# Mutations in a nanobody designed against a Streptococcus equi DUF1700 protein

The target is a DUF1700 domain-containing protein from Streptococcus equi; the sequence used may represent a single domain. The site is largely helical, with acidic residues (D21, E24, E31, E47) beside hydrophobic ones (I25, F29, Y32, L58, L62) and a basic tail nearby. All structures and binding effects described here are calculated, not measured.

Target sequence: MTKQDFLDKLKQQINHLPQKDYQEIIDHFTEYFDEAGPDHEQAILKELGNPEDIAKELLKALDLPEKNRRR

Starting nanobody: QVQLVESGGGLVQAGGSLRLSCTASGRTSIIFEMAWFRQAPGKEREFLATVRWRSGRTYYMDSVKGRFTISRDKGKNTVYLQMDSLKPEDTAVYYCTALDLDPGLERYWGQGTQVTVSS

The two are predicted to dock like this:
Amino acid sequence: MTKQDFLDKLKQQINHLPQKDYQEIIDHFTEYFDEAGPDHEQAILKELGNPEDIAKELLKALDLPEKNRRR
Amino acid sequence: QVQLVESGGGLVQAGGSLRLSCTASGRTSIIFEMAWFRQAPGKEREFLATVRWRSGRTYYMDSVKGRFTISRDKGKNTVYLQMDSLKPEDTAVYYCTALDLDPGLERYWGQGTQVTVSS
Repeated sequence: MTKQDFLDKLKQQINHLPQKDYQEIIDHFTEYFDEAGPDHEQAILKELGNPEDIAKELLKALDLPEKNRRR
Repeated sequence: QVQLVESGGGLVQAGGSLRLSCTASGRTSIIFEMAWFRQAPGKEREFLATVRWRSGRTYYMDSVKGRFTISRDKGKNTVYLQMDSLKPEDTAVYYCTALDLDPGLERYWGQGTQVTVSS
């Protein structure tokens, strides 16, 4: 799996989110890869694992405010 | 991989204020958000507030909105909870959490700090 493959799959899982949440997530992962540099790309991909599982956990976290949404 | 240390809890009279702090250490560069929860005796743990680490966007439960303020200092890897107009029903153990985007996307929890509001 390449960085681009990971990001493309992640985008597919979260493209239904409001644009601000979507962009915040994508920017966070992009910065993580950029700070590490290309020599560490494979190590990061191994540590991150499956983008679908990552998206599942992100959606749970985004749901905390929604589940506790006020009036 | 992320360790959280809370401080600032204690005993306070109703109407008073406390400021809780929580400092993250370890691999903190990929924290997505930090949040506060609480658990009162005999009750389920409840979410209170969260701050998105990059943007600073905040979200609050209605029960604390207007009374509690979450903030962060990225340079110190620290999240704060300013609690004003405290009520006896705010008595609980307060937990700091961090959602880290490292492998497995894990939510890390502090040990908790006791807040007691007397009438």

Both chains are numbered sequentially, without an antibody numbering scheme. Mutations are always in the nanobody, and target residues are identified as such. Each candidate is built from and compared with the template, the best design up to that point.

## 1. D102T

D102 in CDR3 lies close to target E47, which carries the same charge. With threonine in its place, predicted affinity rises, and the candidate becomes the template. T102 packs against target Y32 and L48, and the pose shifts: R27 and R54 gain hydrogen bonds to target Y32 and H28, respectively, while F32 exchanges target L58 for E24. Relief of charge repulsion probably lets the loop settle against the hydrophobic surface.

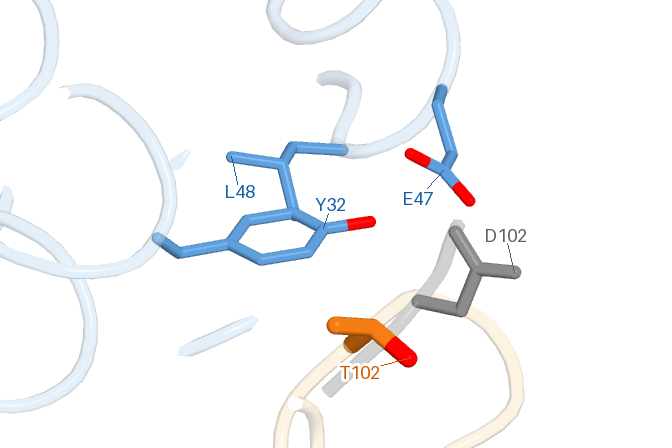
D102T near target Y32, E47 and L48, with the old side chain in gray, the new one in orange and target residues in blue. Only one of the repeated predictions is pictured each time, with dashes for its possible hydrogen bonds; only those that persist from model to model count as bonds in the text.

## 2. E33L, L99I, R107E

L99 in CDR3 rests on target A61, whereas E33 in CDR1 and R107 in CDR3 have no stable partner. Predicted binding is much weaker, and no reliable pose emerges. The few original contacts do not explain so large a loss.

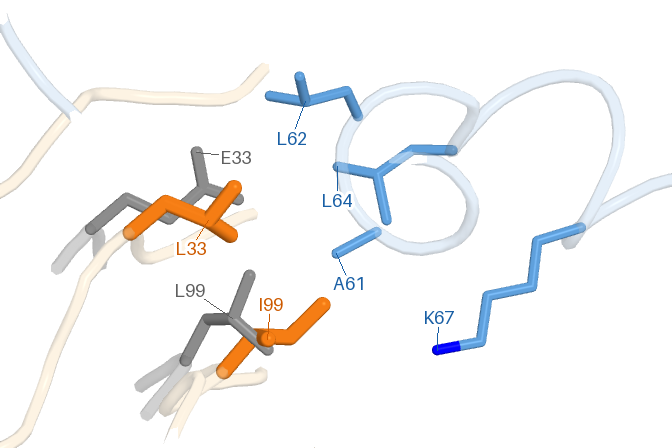
L99I and E33L with target A61, L62, L64 and K67.

## 3. I30Y, I31K, F32S

In CDR1, I30 packs against target Y32, I31 grazes target H28, and F32 sits among target E24, I25, H28 and L62. Predicted affinity falls sharply, leaving the placement uncertain. Serine cannot fill the space of a phenyl ring, a plausible cause, although the other mutations may contribute.

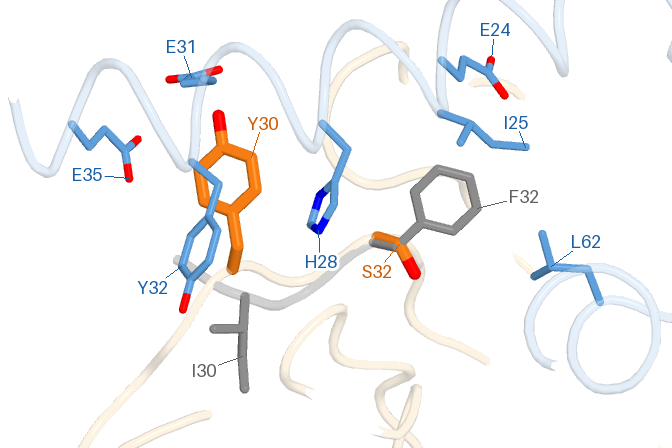
I30Y and F32S overlaid on the template's pose, near target I25, H28, Y32 and L62.

## 4. S29T, F32N, R52L

S29 in CDR1 brushes target H28 and E35, F32 covers the patch around target I25, and R52 in CDR2 forms salt bridges with target D21 and E24. The combination gives much weaker predicted binding and no dependable model of the complex. It removes both an aromatic ring and a complementary charge, and either loss could matter.

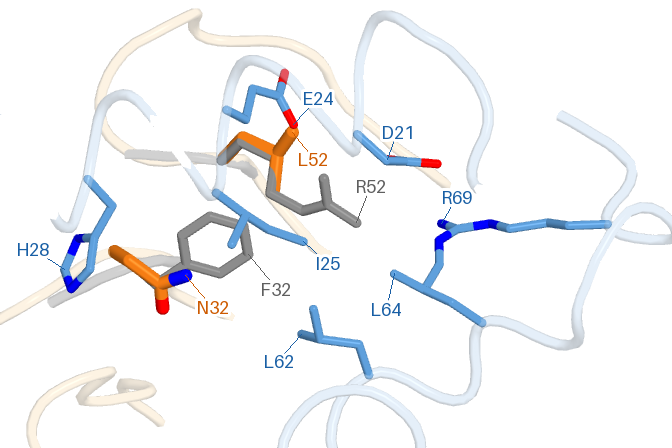
F32N and R52L overlaid on the template's pose, near target D21, E24, I25 and L62.

## 5. I30G, E33D, R54N

I30 contacts target Y32, and E33 has no steady contact. R54 in CDR2 hydrogen-bonds to target H28 and pairs with target E31 and E35. Predicted affinity falls. G30 only skims target H28, neither D33 nor N54 holds a contact, and S55 stops packing against target E24. A looser CDR2 may be responsible, but this candidate cannot separate the mutations.

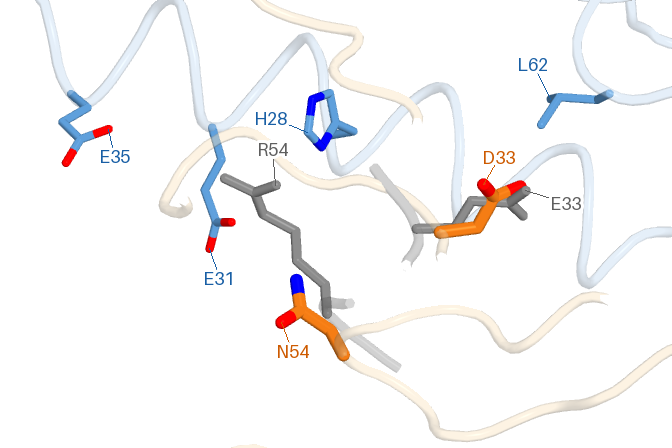
R54N and E33D with target H28, E31, E35 and L62.

## 6. R54Y, T102I, R107S

R54 engages target H28, E31 and E35, T102 lies against target Y32 and L48, and R107 is free. Here predicted binding is far weaker, with no convincing pose. The tyrosine or the isoleucine may fit poorly, since both alter existing contacts.

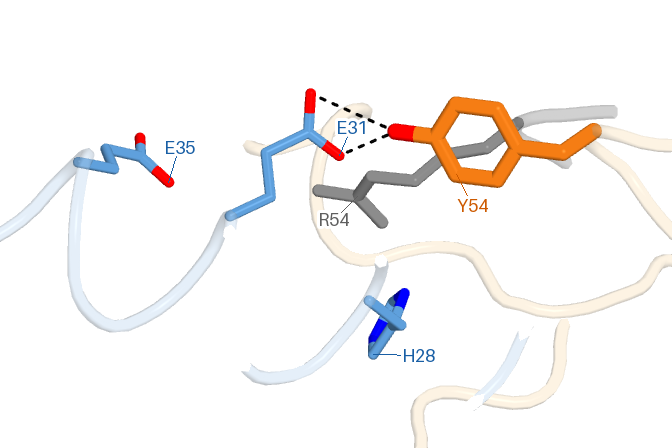
R54Y with target H28, E31 and E35.

## 7. R107E

This mutation reverses the charge of a CDR3 residue that has no regular partner. Predicted affinity is essentially unchanged, and the template is retained. E107 also stays clear of the target, though T102 loses its packing on target Y32. R107E alone is therefore unlikely to explain candidate 2.

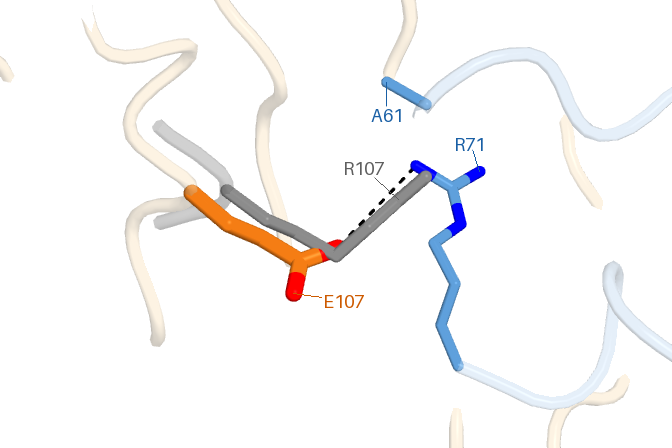
R107E with target A61 and R71.

## 8. I30Y, F32H, R107M

I30 touches target Y32, F32 packs against target E24, I25, H28 and L62, and R107 remains unengaged. A large fall in predicted affinity follows, and the complex cannot be modelled with confidence. Histidine keeps a ring at position 32 but may be too polar; the bulk of tyrosine at position 30 is another possible cause.

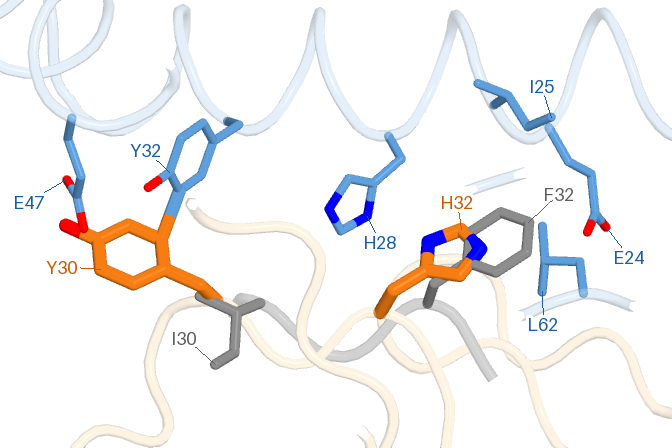
F32H and I30Y with target I25, H28, Y32 and L62.

## 9. F32D

Only F32 changes, at its site among target E24, I25, H28 and L62. Predicted binding becomes much weaker, and no pose is well supported. Aspartate would remove hydrophobic packing and put a negative charge beside target E24. This result strengthens the suspicion that replacing F32 also harms candidates 3, 4 and 8.

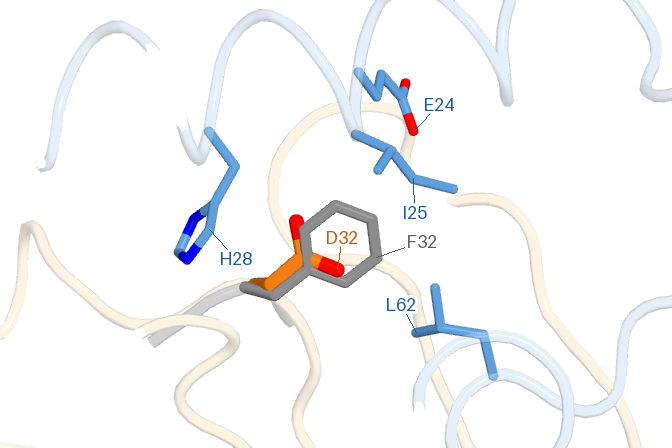
F32D with target E24, I25, H28 and L62.

## 10. R57P

R57 in CDR2 lies along target K20 and forms salt bridges with target D21 and E24. Predicted affinity falls steeply, and the model finds no secure placement. Proline removes the charge and restricts the backbone, so lost ion pairs, a distorted loop or both could be responsible.

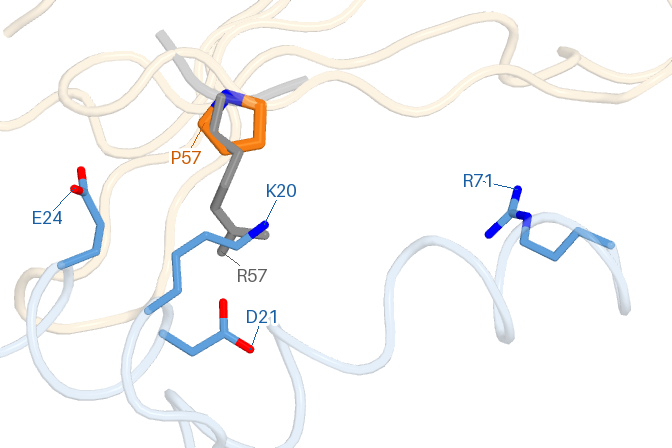
R57P with target K20, D21 and E24.

## 11. F32Y, L101W, L105H

F32 occupies the patch around target I25. In CDR3, L101 packs against target H28, F29 and L58, and L105 against target E57. The candidate has far weaker predicted binding and lacks a reliable pose. Larger or more polar side chains may not suit this closely packed surface, although none is tested alone.

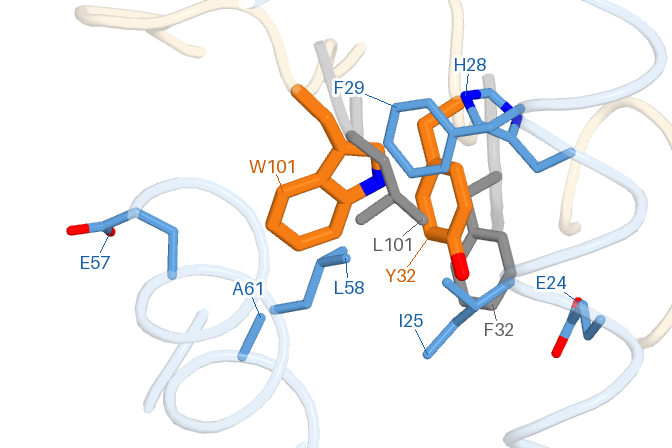
L101W and F32Y with target I25, H28, F29 and L58.

## 12. R27E, R57K, P103H

R27 in CDR1 pairs with target E47 and hydrogen-bonds to target Y32. R57 pairs with target D21 and E24, and P103 in CDR3 rests on target E47 and L48. Predicted affinity falls by a wide margin, with the pose left unresolved. Glutamate at position 27 could repel target E47, but the lysine and the loss of proline cannot be excluded.

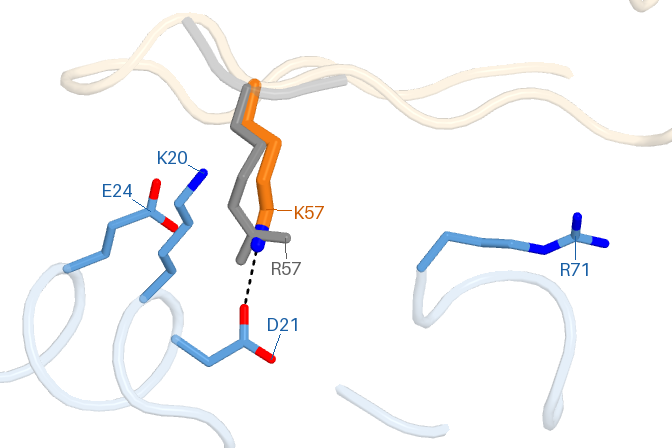
R57K with target K20, D21 and E24.

## 13. I30G, M34Y, R107E

I30 packs against target Y32; M34 in CDR1 and R107 make no lasting contact. Predicted binding is stronger, and all three mutations pass into the template. The pose shifts, and the backbone of G30 hydrogen-bonds to target H28, while Y34 and E107 remain unengaged. Glycine may allow a closer approach, but it forms no such bond in candidate 5, and an indirect effect of Y34 is also possible.

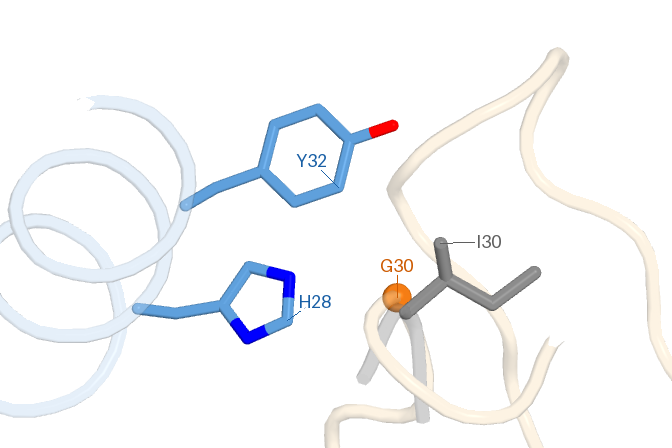
I30G with target H28 and Y32.

## 14. R54N

R54, still bonded to target H28 and paired with target E31 and E35, now changes alone. Predicted affinity falls, as it does with the same mutation in candidate 5. N54 makes only glancing contact with target D27, H28 and E31, while Y59 gains packing on target R70. Asparagine appears to suit this position less well than arginine.

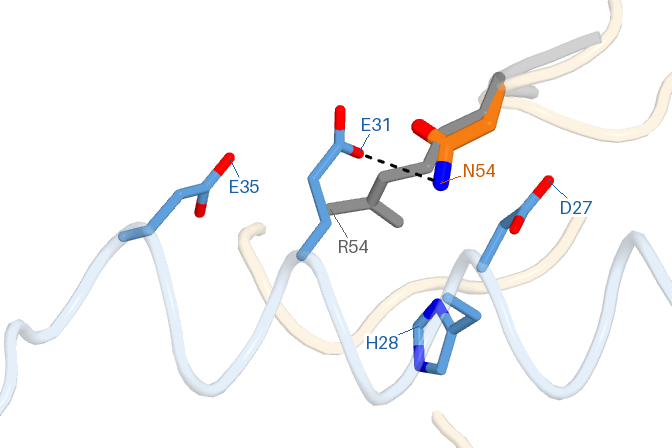
R54N with target D27, H28, E31 and E35.

## 15. R54G

Glycine removes the side chain that reaches target H28, E31 and E35. Predicted binding stays about the same, and the template keeps R54. G54 has no steady contact, while T102 gains packing on target F29. The salt bridges thus seem dispensable, and their loss cannot fully explain the asparagine result. Glycine may compensate through backbone freedom, which the contacts do not reveal.

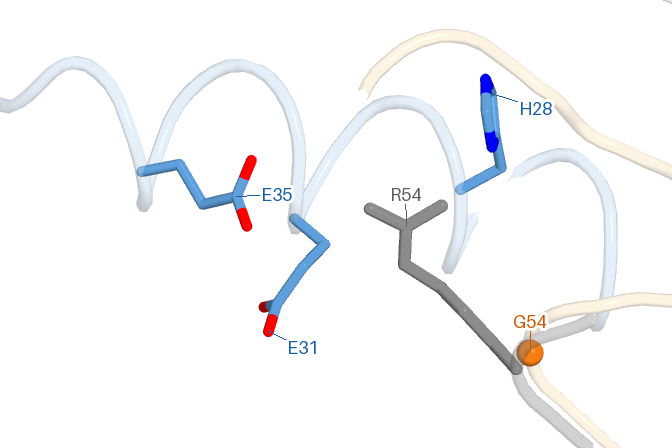
R54G with target H28, E31 and E35.

## 16. I31S, Y59Q, L105M

I31 lightly touches target H28, Y59 in CDR2 has no stable contact, and L105 packs against target E57 and L58. There is little change in predicted affinity, so the template stands. S31 and Q59 remain peripheral, and M105 keeps the leucine's contacts while also reaching target I54. A flexible hydrophobic chain seems to be tolerated here.

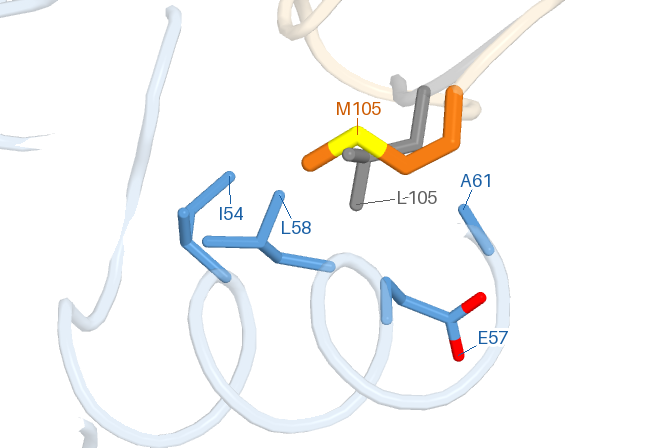
L105M with target I54, E57 and L58.

## 17. F32V, R54M, R57L

F32 packs against target E24, I25 and H28, R54 pairs with target E31 and E35, and R57 with target D21 and E24. Predicted binding is much weaker, and no trustworthy pose results. Given candidates 9, 10 and 15, the changes at positions 32 and 57 are the likelier causes.

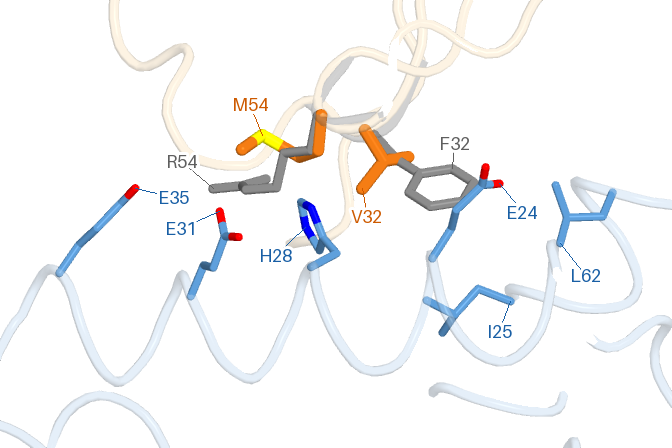
R54M and F32V overlaid on the template's pose, near target I25, H28, E31 and E35.

## 18. L105V

L105 rests on target E57 and L58. Shortening it to valine raises predicted affinity, and this candidate becomes the template. V105 keeps the same partners, while F32 and L99 gain packing on target L62, and T102 on target F29. R54 ceases to pack on target H28, as does L101 on target L58. The compact side chain may let neighbouring residues seat more favorably.

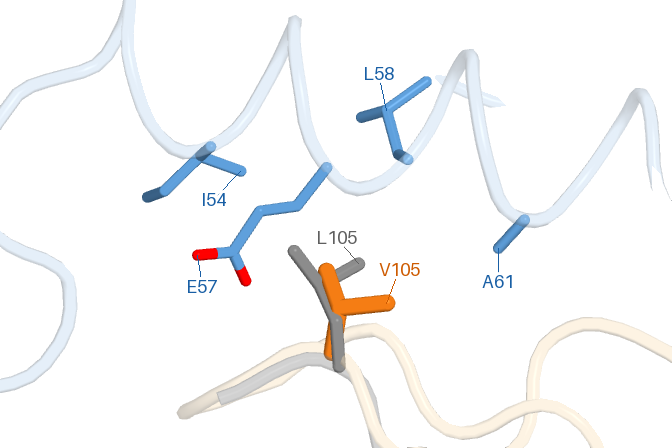
L105V with target I54, E57, L58 and A61.

## 19. W53Q, S55N, L99I

In CDR2, W53 has no steady contact, and S55 packs against and hydrogen-bonds to target E24. L99 lies on target A61 and L62. Predicted affinity rises, and the mutations are kept. Q53 remains free, and N55 and I99 preserve the earlier contacts. Elsewhere, E33 gains packing on target L62 and Y59 on target K67, but R52 approaches the like-charged target K67 and stops packing on target E24, and T102 leaves target L48. These mixed changes single out no one mutation.

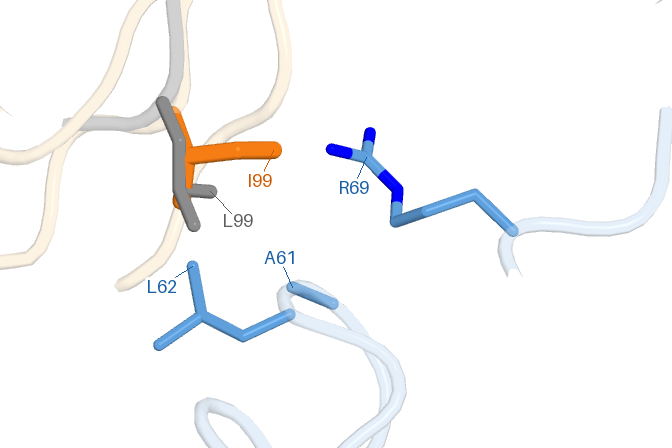
L99I with target A61, L62 and R69.

## Final design

Candidate 19 is the best overall, with a confidently modelled interface and much stronger predicted binding than the starting nanobody. It carries I30G, M34Y, W53Q, S55N, L99I, D102T, L105V and R107E.

Final sequence: QVQLVESGGGLVQAGGSLRLSCTASGRTSGIFEYAWFRQAPGKEREFLATVRQRNGRTYYMDSVKGRFTISRDKGKNTVYLQMDSLKPEDTAVYYCTAIDLTPGVEEYWGQGTQVTVSS

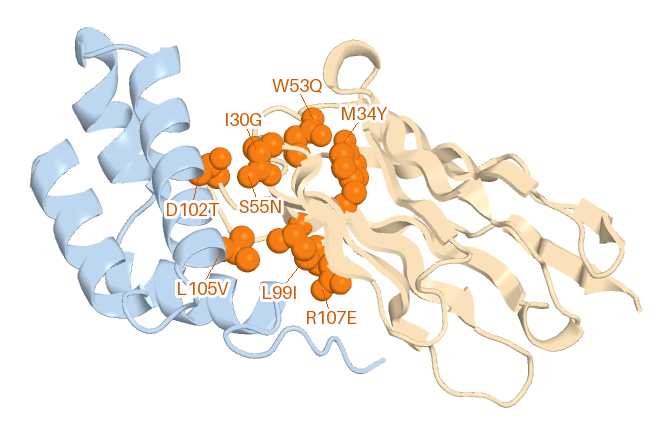
The final complex, with the target in pale blue, the nanobody in pale orange and side chains that differ from the start as orange spheres.

## What the predictions favor

The predictions favor a hydrophobic centre: phenylalanine at nanobody position 32 against target I25, H28 and L62, with aliphatic residues at 99, 101 and 105 covering target F29, L58, A61 and L62. Compact valine is preferred to leucine at 105, and neutral threonine to aspartate at 102. Glycine at 30 offers a backbone hydrogen bond to target H28, though its own contribution is not isolated.

Around this centre, the modelled charges largely complement the target. R52 and R57 meet target D21 and E24, N55 hydrogen-bonds to target E24, and E33 pairs with target K67 and R69, while framework F37, R45 and F47 pack against the target's tail. Position 54 accepts arginine or glycine, and the charge at 107 appears to matter little.

The predictions argue against aspartate at 32 or 102, proline at 57 and asparagine at 54. More broadly, every candidate that replaces F32 or R57 has much weaker predicted binding, although most of them also carry other mutations.